User: The target is an MmcQ/YjbR family DNA-binding protein from Bacteroidota: MDVFYSPYLNFLRQTVEHLPAVTEKLCFETPAFYVNDKLFARIREDGETLVINTEERDKWIEEDPDTFYITDHYLKSKYMLISLSSVKQVTLKELLTRAWKNRAPKKLLKLFEENNE

The starting binder is this nanobody: EVQLVESGGGLVQPGGSLRLSCAASGRIIKILQMAWYRQAPGKGRELVAGIEQDDPIHYADSVKGRFTISRDNAKNTLYLQMNSLRPEDTAVYYCVAEVKIPASAGSPTTINLEYWGQGTLVTVSS

The predicted pose of the binder on its target:
Amino acid sequence: MDVFYSPYLNFLRQTVEHLPAVTEKLCFETPAFYVNDKLFARIREDGETLVINTEERDKWIEEDPDTFYITDHYLKSKYMLISLSSVKQVTLKELLTRAWKNRAPKKLLKLFEENNE
Amino acid sequence: EVQLVESGGGLVQPGGSLRLSCAASGRIIKILQMAWYRQAPGKGRELVAGIEQDDPIHYADSVKGRFTISRDNAKNTLYLQMNSLRPEDTAVYYCVAEVKIPASAGSPTTINLEYWGQGTLVTVSS
Repeated sequence: MDVFYSPYLNFLRQTVEHLPAVTEKLCFETPAFYVNDKLFARIREDGETLVINTEERDKWIEEDPDTFYITDHYLKSKYMLISLSSVKQVTLKELLTRAWKNRAPKKLLKLFEENNE
Repeated sequence: EVQLVESGGGLVQPGGSLRLSCAASGRIIKILQMAWYRQAPGKGRELVAGIEQDDPIHYADSVKGRFTISRDNAKNTLYLQMNSLRPEDTAVYYCVAEVKIPASAGSPTTINLEYWGQGTLVTVSS
């Protein structure tokens, strides 16, 4: 296994650590995060760009297009790209939690919401 | 056994288009991710595009919106629409899938495995 390096990977791991049933594995040779076999975030091979599941993509891109963006062939995708060097850590944590919620099974989501009010 | 079979490769002039297909068959419980890789002569493999269910999750910078990955989940078939082809797109294109399968015949236990097709040659030449 080739060693993948990103200065942001430890922060991503720490951020998702508190989310139930998260599994980390390689997706196309780079680290990715899943809940119940459903992808919610994947770091690209540059170690600097995060691919993240989102339902509010247009909002984020409008607010900060240097940080949040897509390319044309993502138009029908429910994913967006995040520049990890420019995103604020608080915002990234919020986005990771929302991405997890979008992909989590309903039972797991109910348990999470009960434990976190 | 799970098999991936590519088709749709061939010879095309620069500026042309091709559509690659990859049919998955065998004892598949679920396809988790699928991708197209390519390998030009004398070069290493390059990830071209990847998809999770119906959502593209990766495109190489080199294809710059010229290629579109998609799939038909009912047919377990992956597609790559390649437009505005250039000579540097010449390569063998491989279909790759991570799939959930039974650990053994009749077992309730599952495993996830990665499978590769045999490849289909795309040649872009005047």

How does it sit on the target?

Expert: All structures and outcomes here come from computation, with no measured affinities behind them. Numbering runs sequentially along each chain, not by an antibody scheme.

Binder Gln33, Ala35, Leu47 and Ile57 gather around target Phe28, a loop residue. CDR2 supplies many contacts, including a salt bridge from binder Glu52 to target Arg103. Binder Asp61, Glu98 and Lys100 pair with target Arg44, Lys25 and Asp37, respectively.

User: How do D55R, P56N and E98Y together alter the way the binder recognises the target?

Expert: In CDR2, Asp55 touches target Lys78 and Tyr79, and Pro56 touches target Ser77; in CDR3, Glu98 pairs with target Lys25. Predicted recognition worsens greatly, and no reliable pose emerges. Removing two acids near target lysines may contribute, but no replacement is isolated.

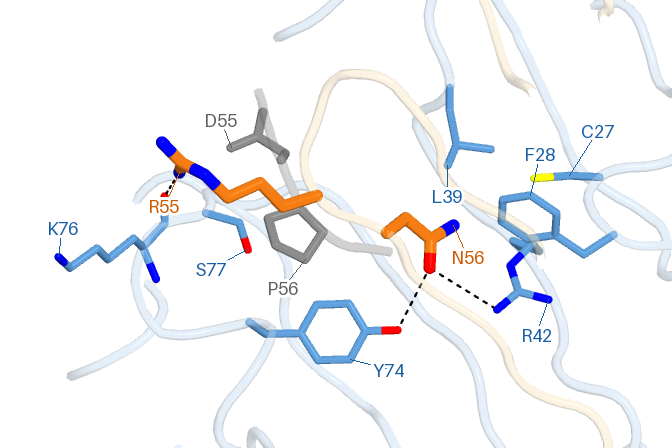
P56N and D55R near target Tyr74, Lys76 and Ser77, with old side chains gray, new ones orange and target residues blue. These views use one predicted model apiece and draw its polar contacts as dashes; the discussion ignores those that don't recur across predictions.

User: Do E52R and P56L make the association less stable?

Expert: Binder Glu52 contacts target Leu39, Tyr79 and Arg103, while Pro56 rests on target Ser77. Modelled association becomes much less stable, with no dependable placement. Putting a positive charge near target Arg103 is a plausible cause, though both positions change.

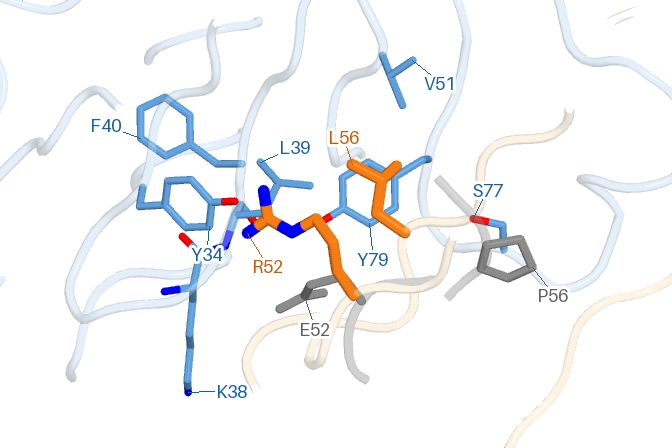
E52R and P56L laid onto the earlier pose, near target Leu39, Ser77 and Tyr79.

User: Before I put H58A on the order sheet, does it hurt binding?

Expert: His58, in CDR2, lies against target Arg42 and hydrogen-bonds to it. The replacement is actually predicted to help, and this design becomes the current lead. Ala58 meets target Phe28, although binder Gln33 loses that ring and Ile57 loses its backbone bond to target Tyr74. A compact nonpolar group probably suits the ring's surroundings.

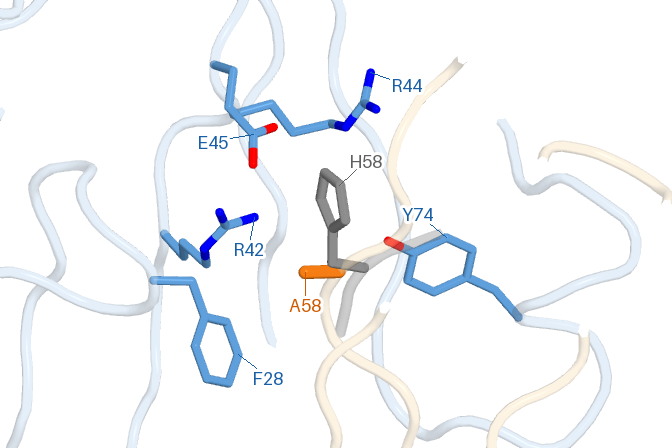
H58A near target Phe28, Arg42 and Arg44.

User: Does adding P56L alone compromise recognition?

Expert: Binder Pro56 touches target Ser77 and bonds to it through the backbone. Predicted recognition is compromised. Leu56 reaches target Leu39, Val51 and Tyr74, but the binder shifts, separating its Ala35 from target Phe28 and costing its Glu52 a bond to target Leu39's backbone. Those losses may outweigh the new contacts.

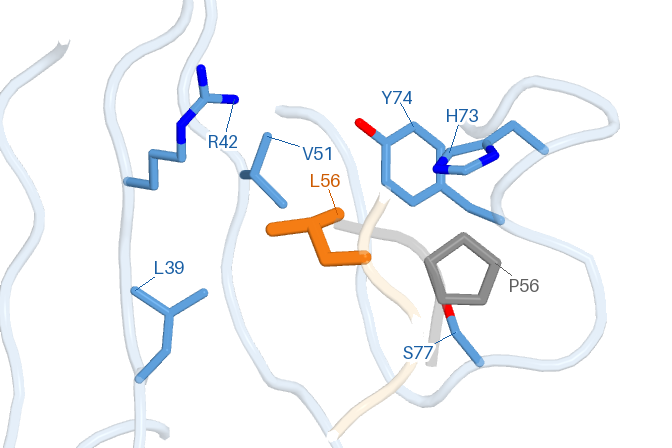
P56L near target Leu39, Val51, Tyr74 and Ser77.

User: With E52V and I57T, would the binder hold on more firmly?

Expert: Binder Glu52 bonds to target Leu39, Tyr79 and Arg103, and Ile57 nestles against target Phe28, Leu39 and Tyr79. The predicted hold is far weaker, and the pose is uncertain. Losing a salt bridge and hydrophobic bulk together could explain it.

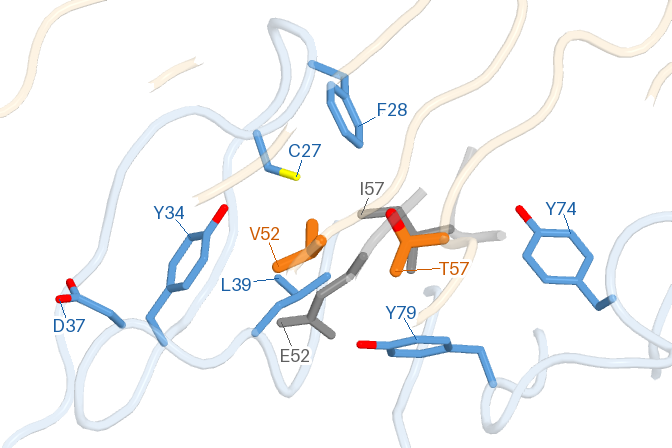
I57T and E52V near target Phe28, Leu39 and Tyr79.

User: How do I57L and Y59S alter recognition?

Expert: Binder Ile57 has those same hydrophobic partners, while Tyr59 touches target His73 and makes a backbone bond to target Arg44. Computed recognition worsens. Both new residues keep these contacts, and Leu57 adds a backbone bond to target Tyr74, so the contacts offer no clear explanation.

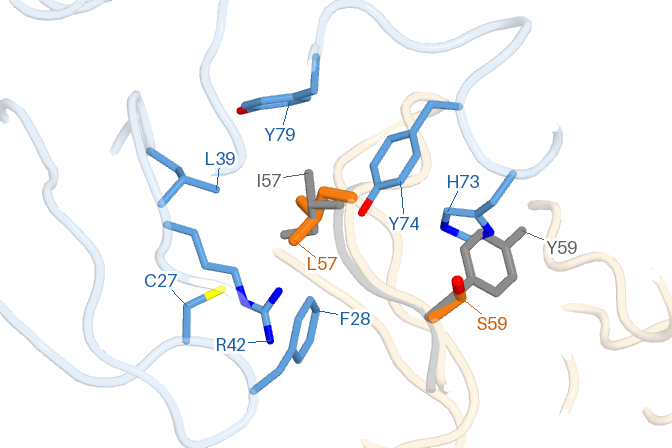
I57L and Y59S near target Phe28, His73 and Tyr74.

User: Do Q33D, E52T and P56L destabilise the association?

Expert: Gln33, in CDR1, hydrogen-bonds to target Tyr34; Glu52 holds target Leu39, Tyr79 and Arg103; Pro56 meets target Ser77. Predicted association becomes more stable, so all three join H58A in the current lead.

The pose shifts. Asp33 keeps the bond to target Tyr34, Thr52 meets target Phe28, and Leu56 lies against target Val51, Tyr74 and Tyr79. Binder Asp54 now pairs with target Arg103. Since P56L alone fares worse, its value seems to depend on one or both accompanying replacements.

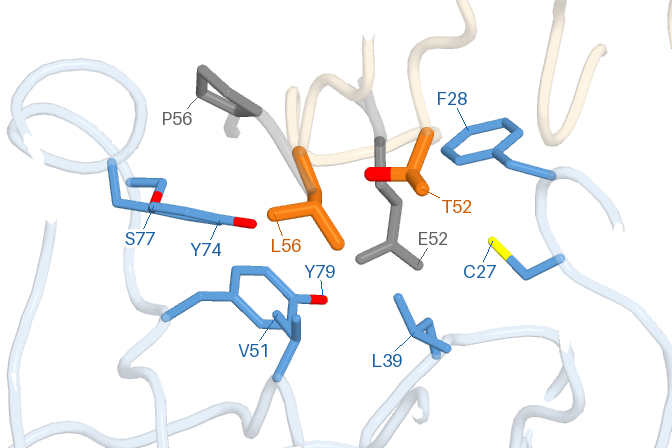
P56L and E52T near target Phe28, Val51, Tyr74 and Tyr79.

User: Before I order Q53W with Y59R, do they hurt binding?

Expert: In CDR2, Gln53 hydrogen-bonds to target Asp37's backbone, while Tyr59 now lacks a steady partner. Binding is predicted to suffer. Trp53 leans on target Lys38, and Arg59 only grazes target His73. The new packing may not repay the lost hydrogen bond.

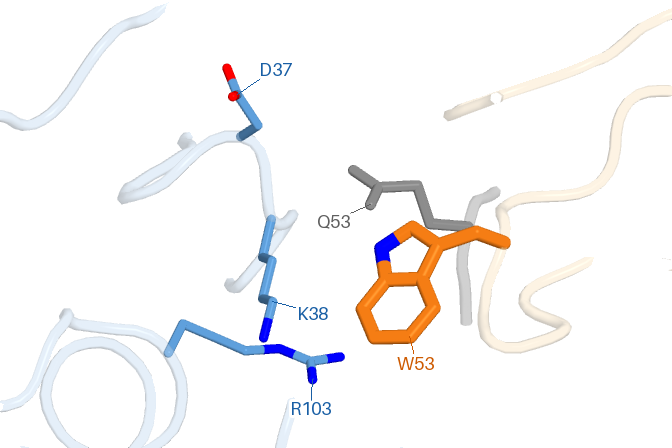
Q53W near target Asp37, Lys38 and Arg103.

User: Do D33W and I51F compromise recognition?

Expert: Binder Asp33 bonds to target Tyr34, and Ile51 in CDR2 just brushes target Phe28. Modelled recognition is severely compromised, leaving no trustworthy pose. Two larger aromatic side chains may crowd this region, though their effects cannot be separated.

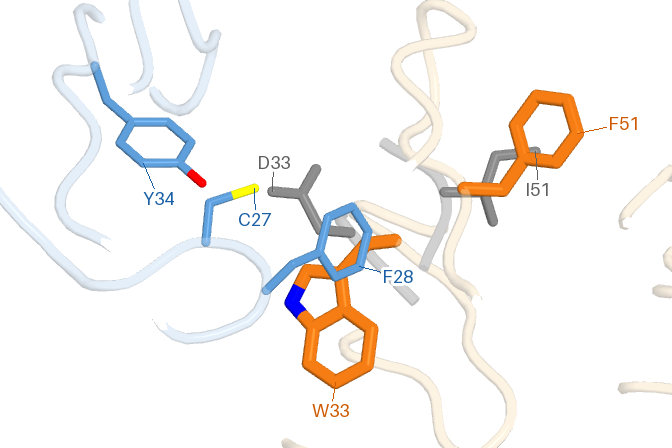
D33W and I51F near target Cys27, Phe28 and Tyr34.

User: Would N112Q give a firmer hold?

Expert: Asn112, in CDR3, hydrogen-bonds to target Asp37. The expected hold is less firm. Gln112 merely skims target Lys25 and Asp37, and binder Leu32 loses contact with that aspartate. The extra methylene probably carries the amide out of bonding position.

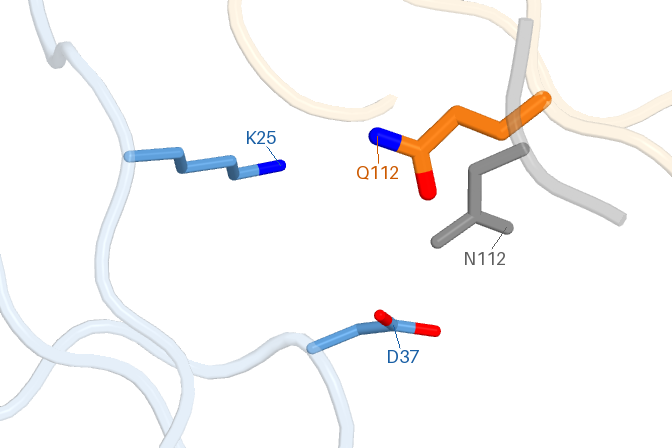
N112Q near target Lys25 and Asp37.

User: How does D54L change recognition?

Expert: Asp54, in CDR2, forms a salt bridge with target Arg103 and both touches and hydrogen-bonds to target Tyr79. Predicted recognition worsens sharply, with no reliable placement. Leucine has a similar branched shape but can make neither polar interaction, which likely explains the loss.

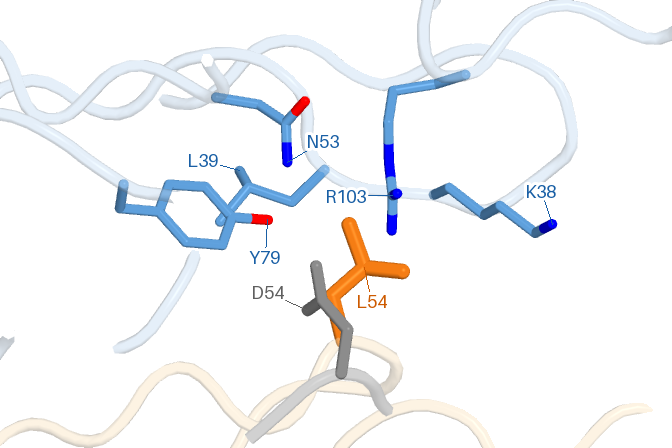
D54L laid onto the earlier pose, near target Tyr79 and Arg103.

User: Does D54W make the association less stable?

Expert: This replaces the same binder link to target Tyr79 and Arg103. Computed association becomes far less stable, and the pose is unresolved. Tryptophan can stack against tyrosine or arginine, but here that apparently cannot substitute for a small acid.

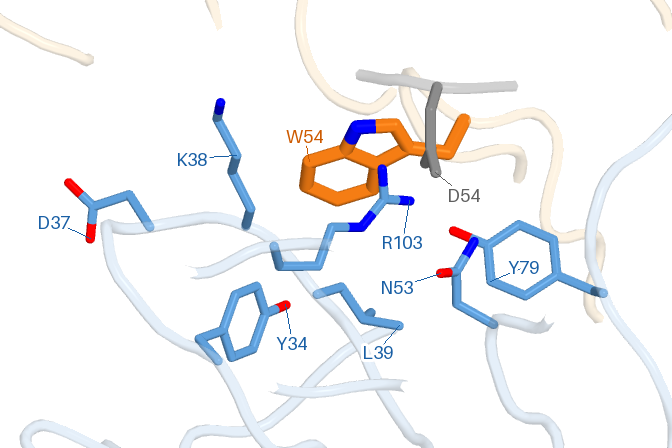
D54W near target Lys38, Tyr79 and Arg103.

User: Before G50I goes on the order sheet, does it hurt binding?

Expert: Gly50, in CDR2, makes only glancing contact with target Phe28. Predicted binding suffers badly, and no convincing complex forms. Glycine probably leaves room for the ring that isoleucine would take up.

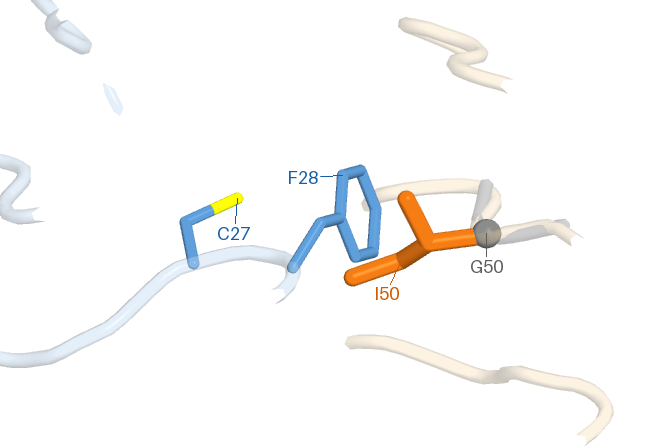
G50I laid onto the earlier pose, near target Cys27 and Phe28.

User: Do D55Y and A58V compromise recognition?

Expert: Binder Asp55 has no consistent partner in the current lead, and Ala58 touches target Phe28. Predicted recognition improves, and both replacements enter the current lead. Val58 keeps the ring contact, binder Asp33 and Ala35 gain it, and Tyr55 finds no steady partner. Snugger packing around target Phe28 is a likely reason, although neither replacement is tested alone.

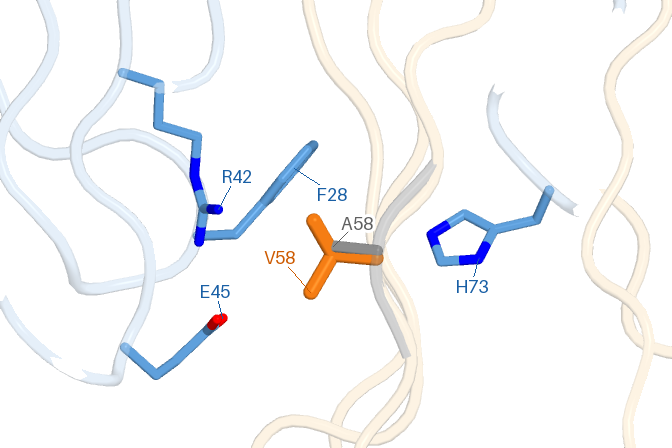
A58V near target Phe28, Arg42 and His73.

User: With D33I, Y55D and A103V, would the binder hold more firmly?

Expert: Binder Asp33 touches target Phe28 and bonds to target Tyr34; Tyr55 and CDR3's Ala103 have no regular contacts. The modelled hold is far weaker. Ile33 keeps the ring contact but loses the bond, Asp55 touches target Ser77, and Val103 stays unengaged. The missing hydrogen bond is a suspect, but three positions change.

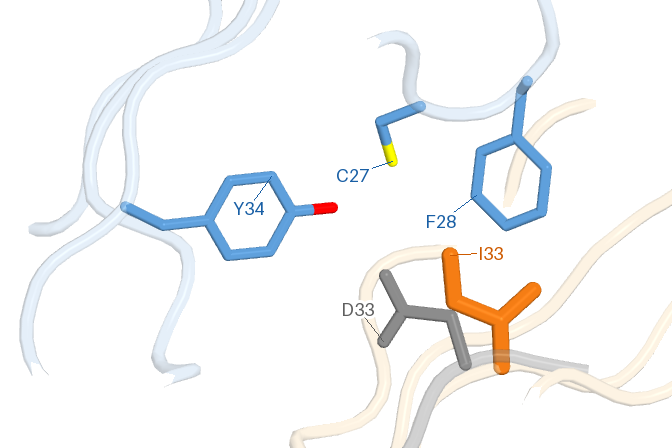
D33I near target Cys27, Phe28 and Tyr34.

User: How do D54N and N112T affect recognition?

Expert: Binder Asp54 holds target Tyr79 and Arg103, and Asn112 bonds to target Asp37. Predicted recognition worsens greatly, without a dependable pose. Asparagine keeps aspartate's size but drops its charge, which fits a need for an acid at binder position 54, though Thr112 may also contribute.

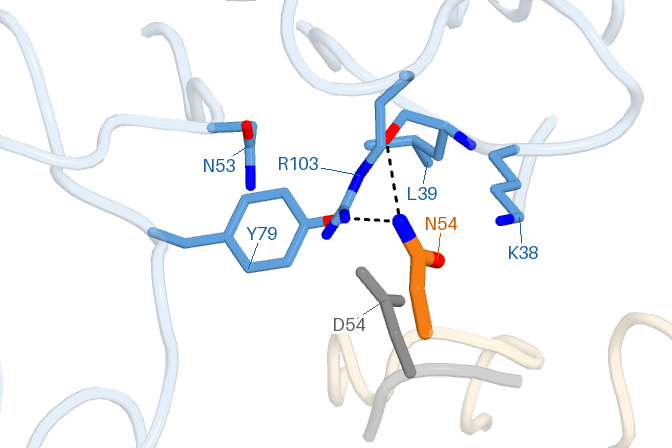
D54N near target Tyr79 and Arg103.

User: Does T52M destabilise the association?

Expert: Binder Thr52 sits against target Phe28. The complex is predicted to be much less stable. Met52 reaches both target Phe28 and Leu39, but binder Asp33 loses its bond to target Tyr34. The longer side chain may disturb that neighbouring polar contact.

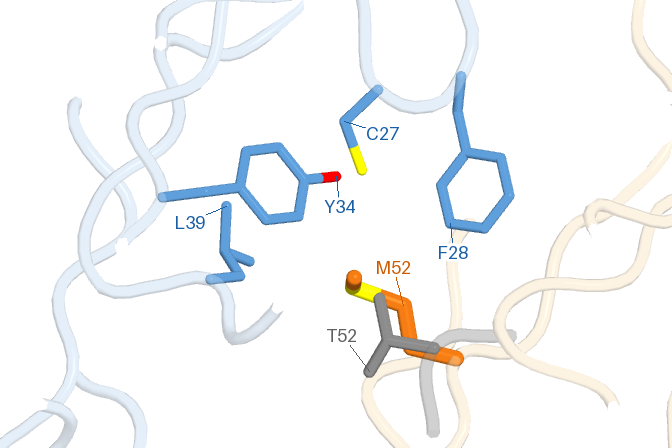
T52M near target Phe28, Tyr34 and Leu39.

User: Before I order D33I on its own, does it hurt binding?

Expert: Binder Asp33 contacts target Phe28 and hydrogen-bonds to target Tyr34. Predicted binding suffers heavily. Ile33 still touches target Phe28 but cannot make the bond. Binder Ala35, Gln53 and Leu56 also lose contacts with target Phe28, Asp37 and Tyr74, respectively. This replacement alone suffices for a large loss, suggesting that the hydrogen bond helps align the wider interface.

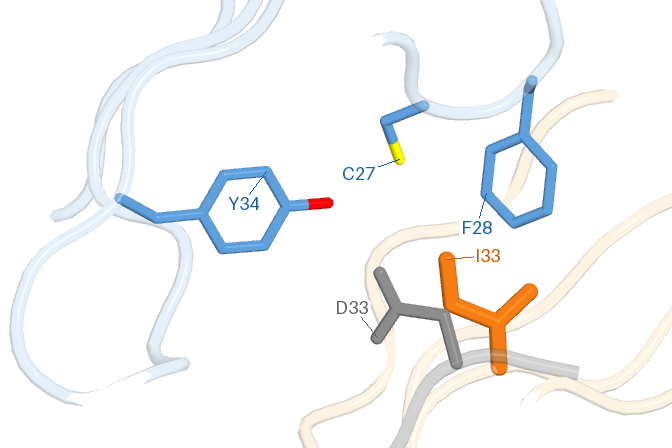
D33I beside target Cys27, Phe28 and Tyr34.

User: Which design comes out best overall?

Expert: The one carrying Q33D, E52T, D55Y, P56L and H58V, the last reached through alanine. Its predicted interface is confident and ranks far above the start: EVQLVESGGGLVQPGGSLRLSCAASGRIIKILDMAWYRQAPGKGRELVAGITQDYLIVYADSVKGRFTISRDNAKNTLYLQMNSLRPEDTAVYYCVAEVKIPASAGSPTTINLEYWGQGTLVTVSS

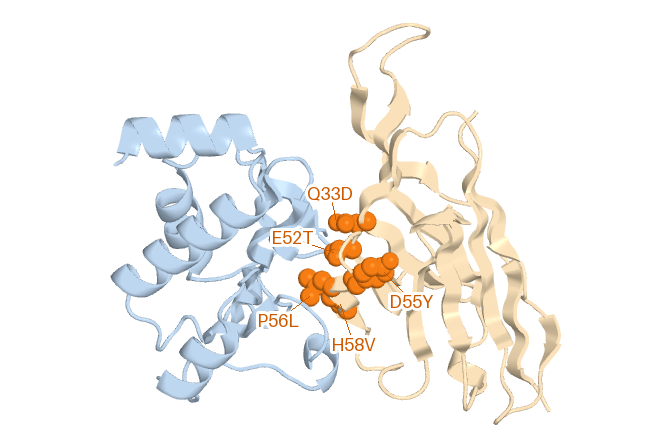
The whole final complex, with the target pale blue, the binder pale orange and side chains that differ from the start as orange spheres.

User: What does this target want from a binder?

Expert: The predictions favor a close fit around target Phe28, built from binder Asp33, Ala35, Leu47, Thr52 and Val58, with Gly50 apparently leaving room. Hydrophobic binder Leu56 suits target Val51, Tyr74 and Tyr79, but is favored only alongside Asp33 and Thr52.

They also favor short acids at binder positions 33 and 54, the first bonding to target Tyr34 and the second to target Tyr79 and Arg103. Binder Gln53, Asn112 and Lys100 offer amides and a positive charge to target Asp37, while binder Glu98 pairs with target Lys25 and binder Tyr37 bonds to target Glu29.

They disfavor bulky replacements at binder positions 33, 50 and 52, removing the charge at 54, and lengthening the amide at 112. Extra packing seems a poor trade when it costs one of those polar links.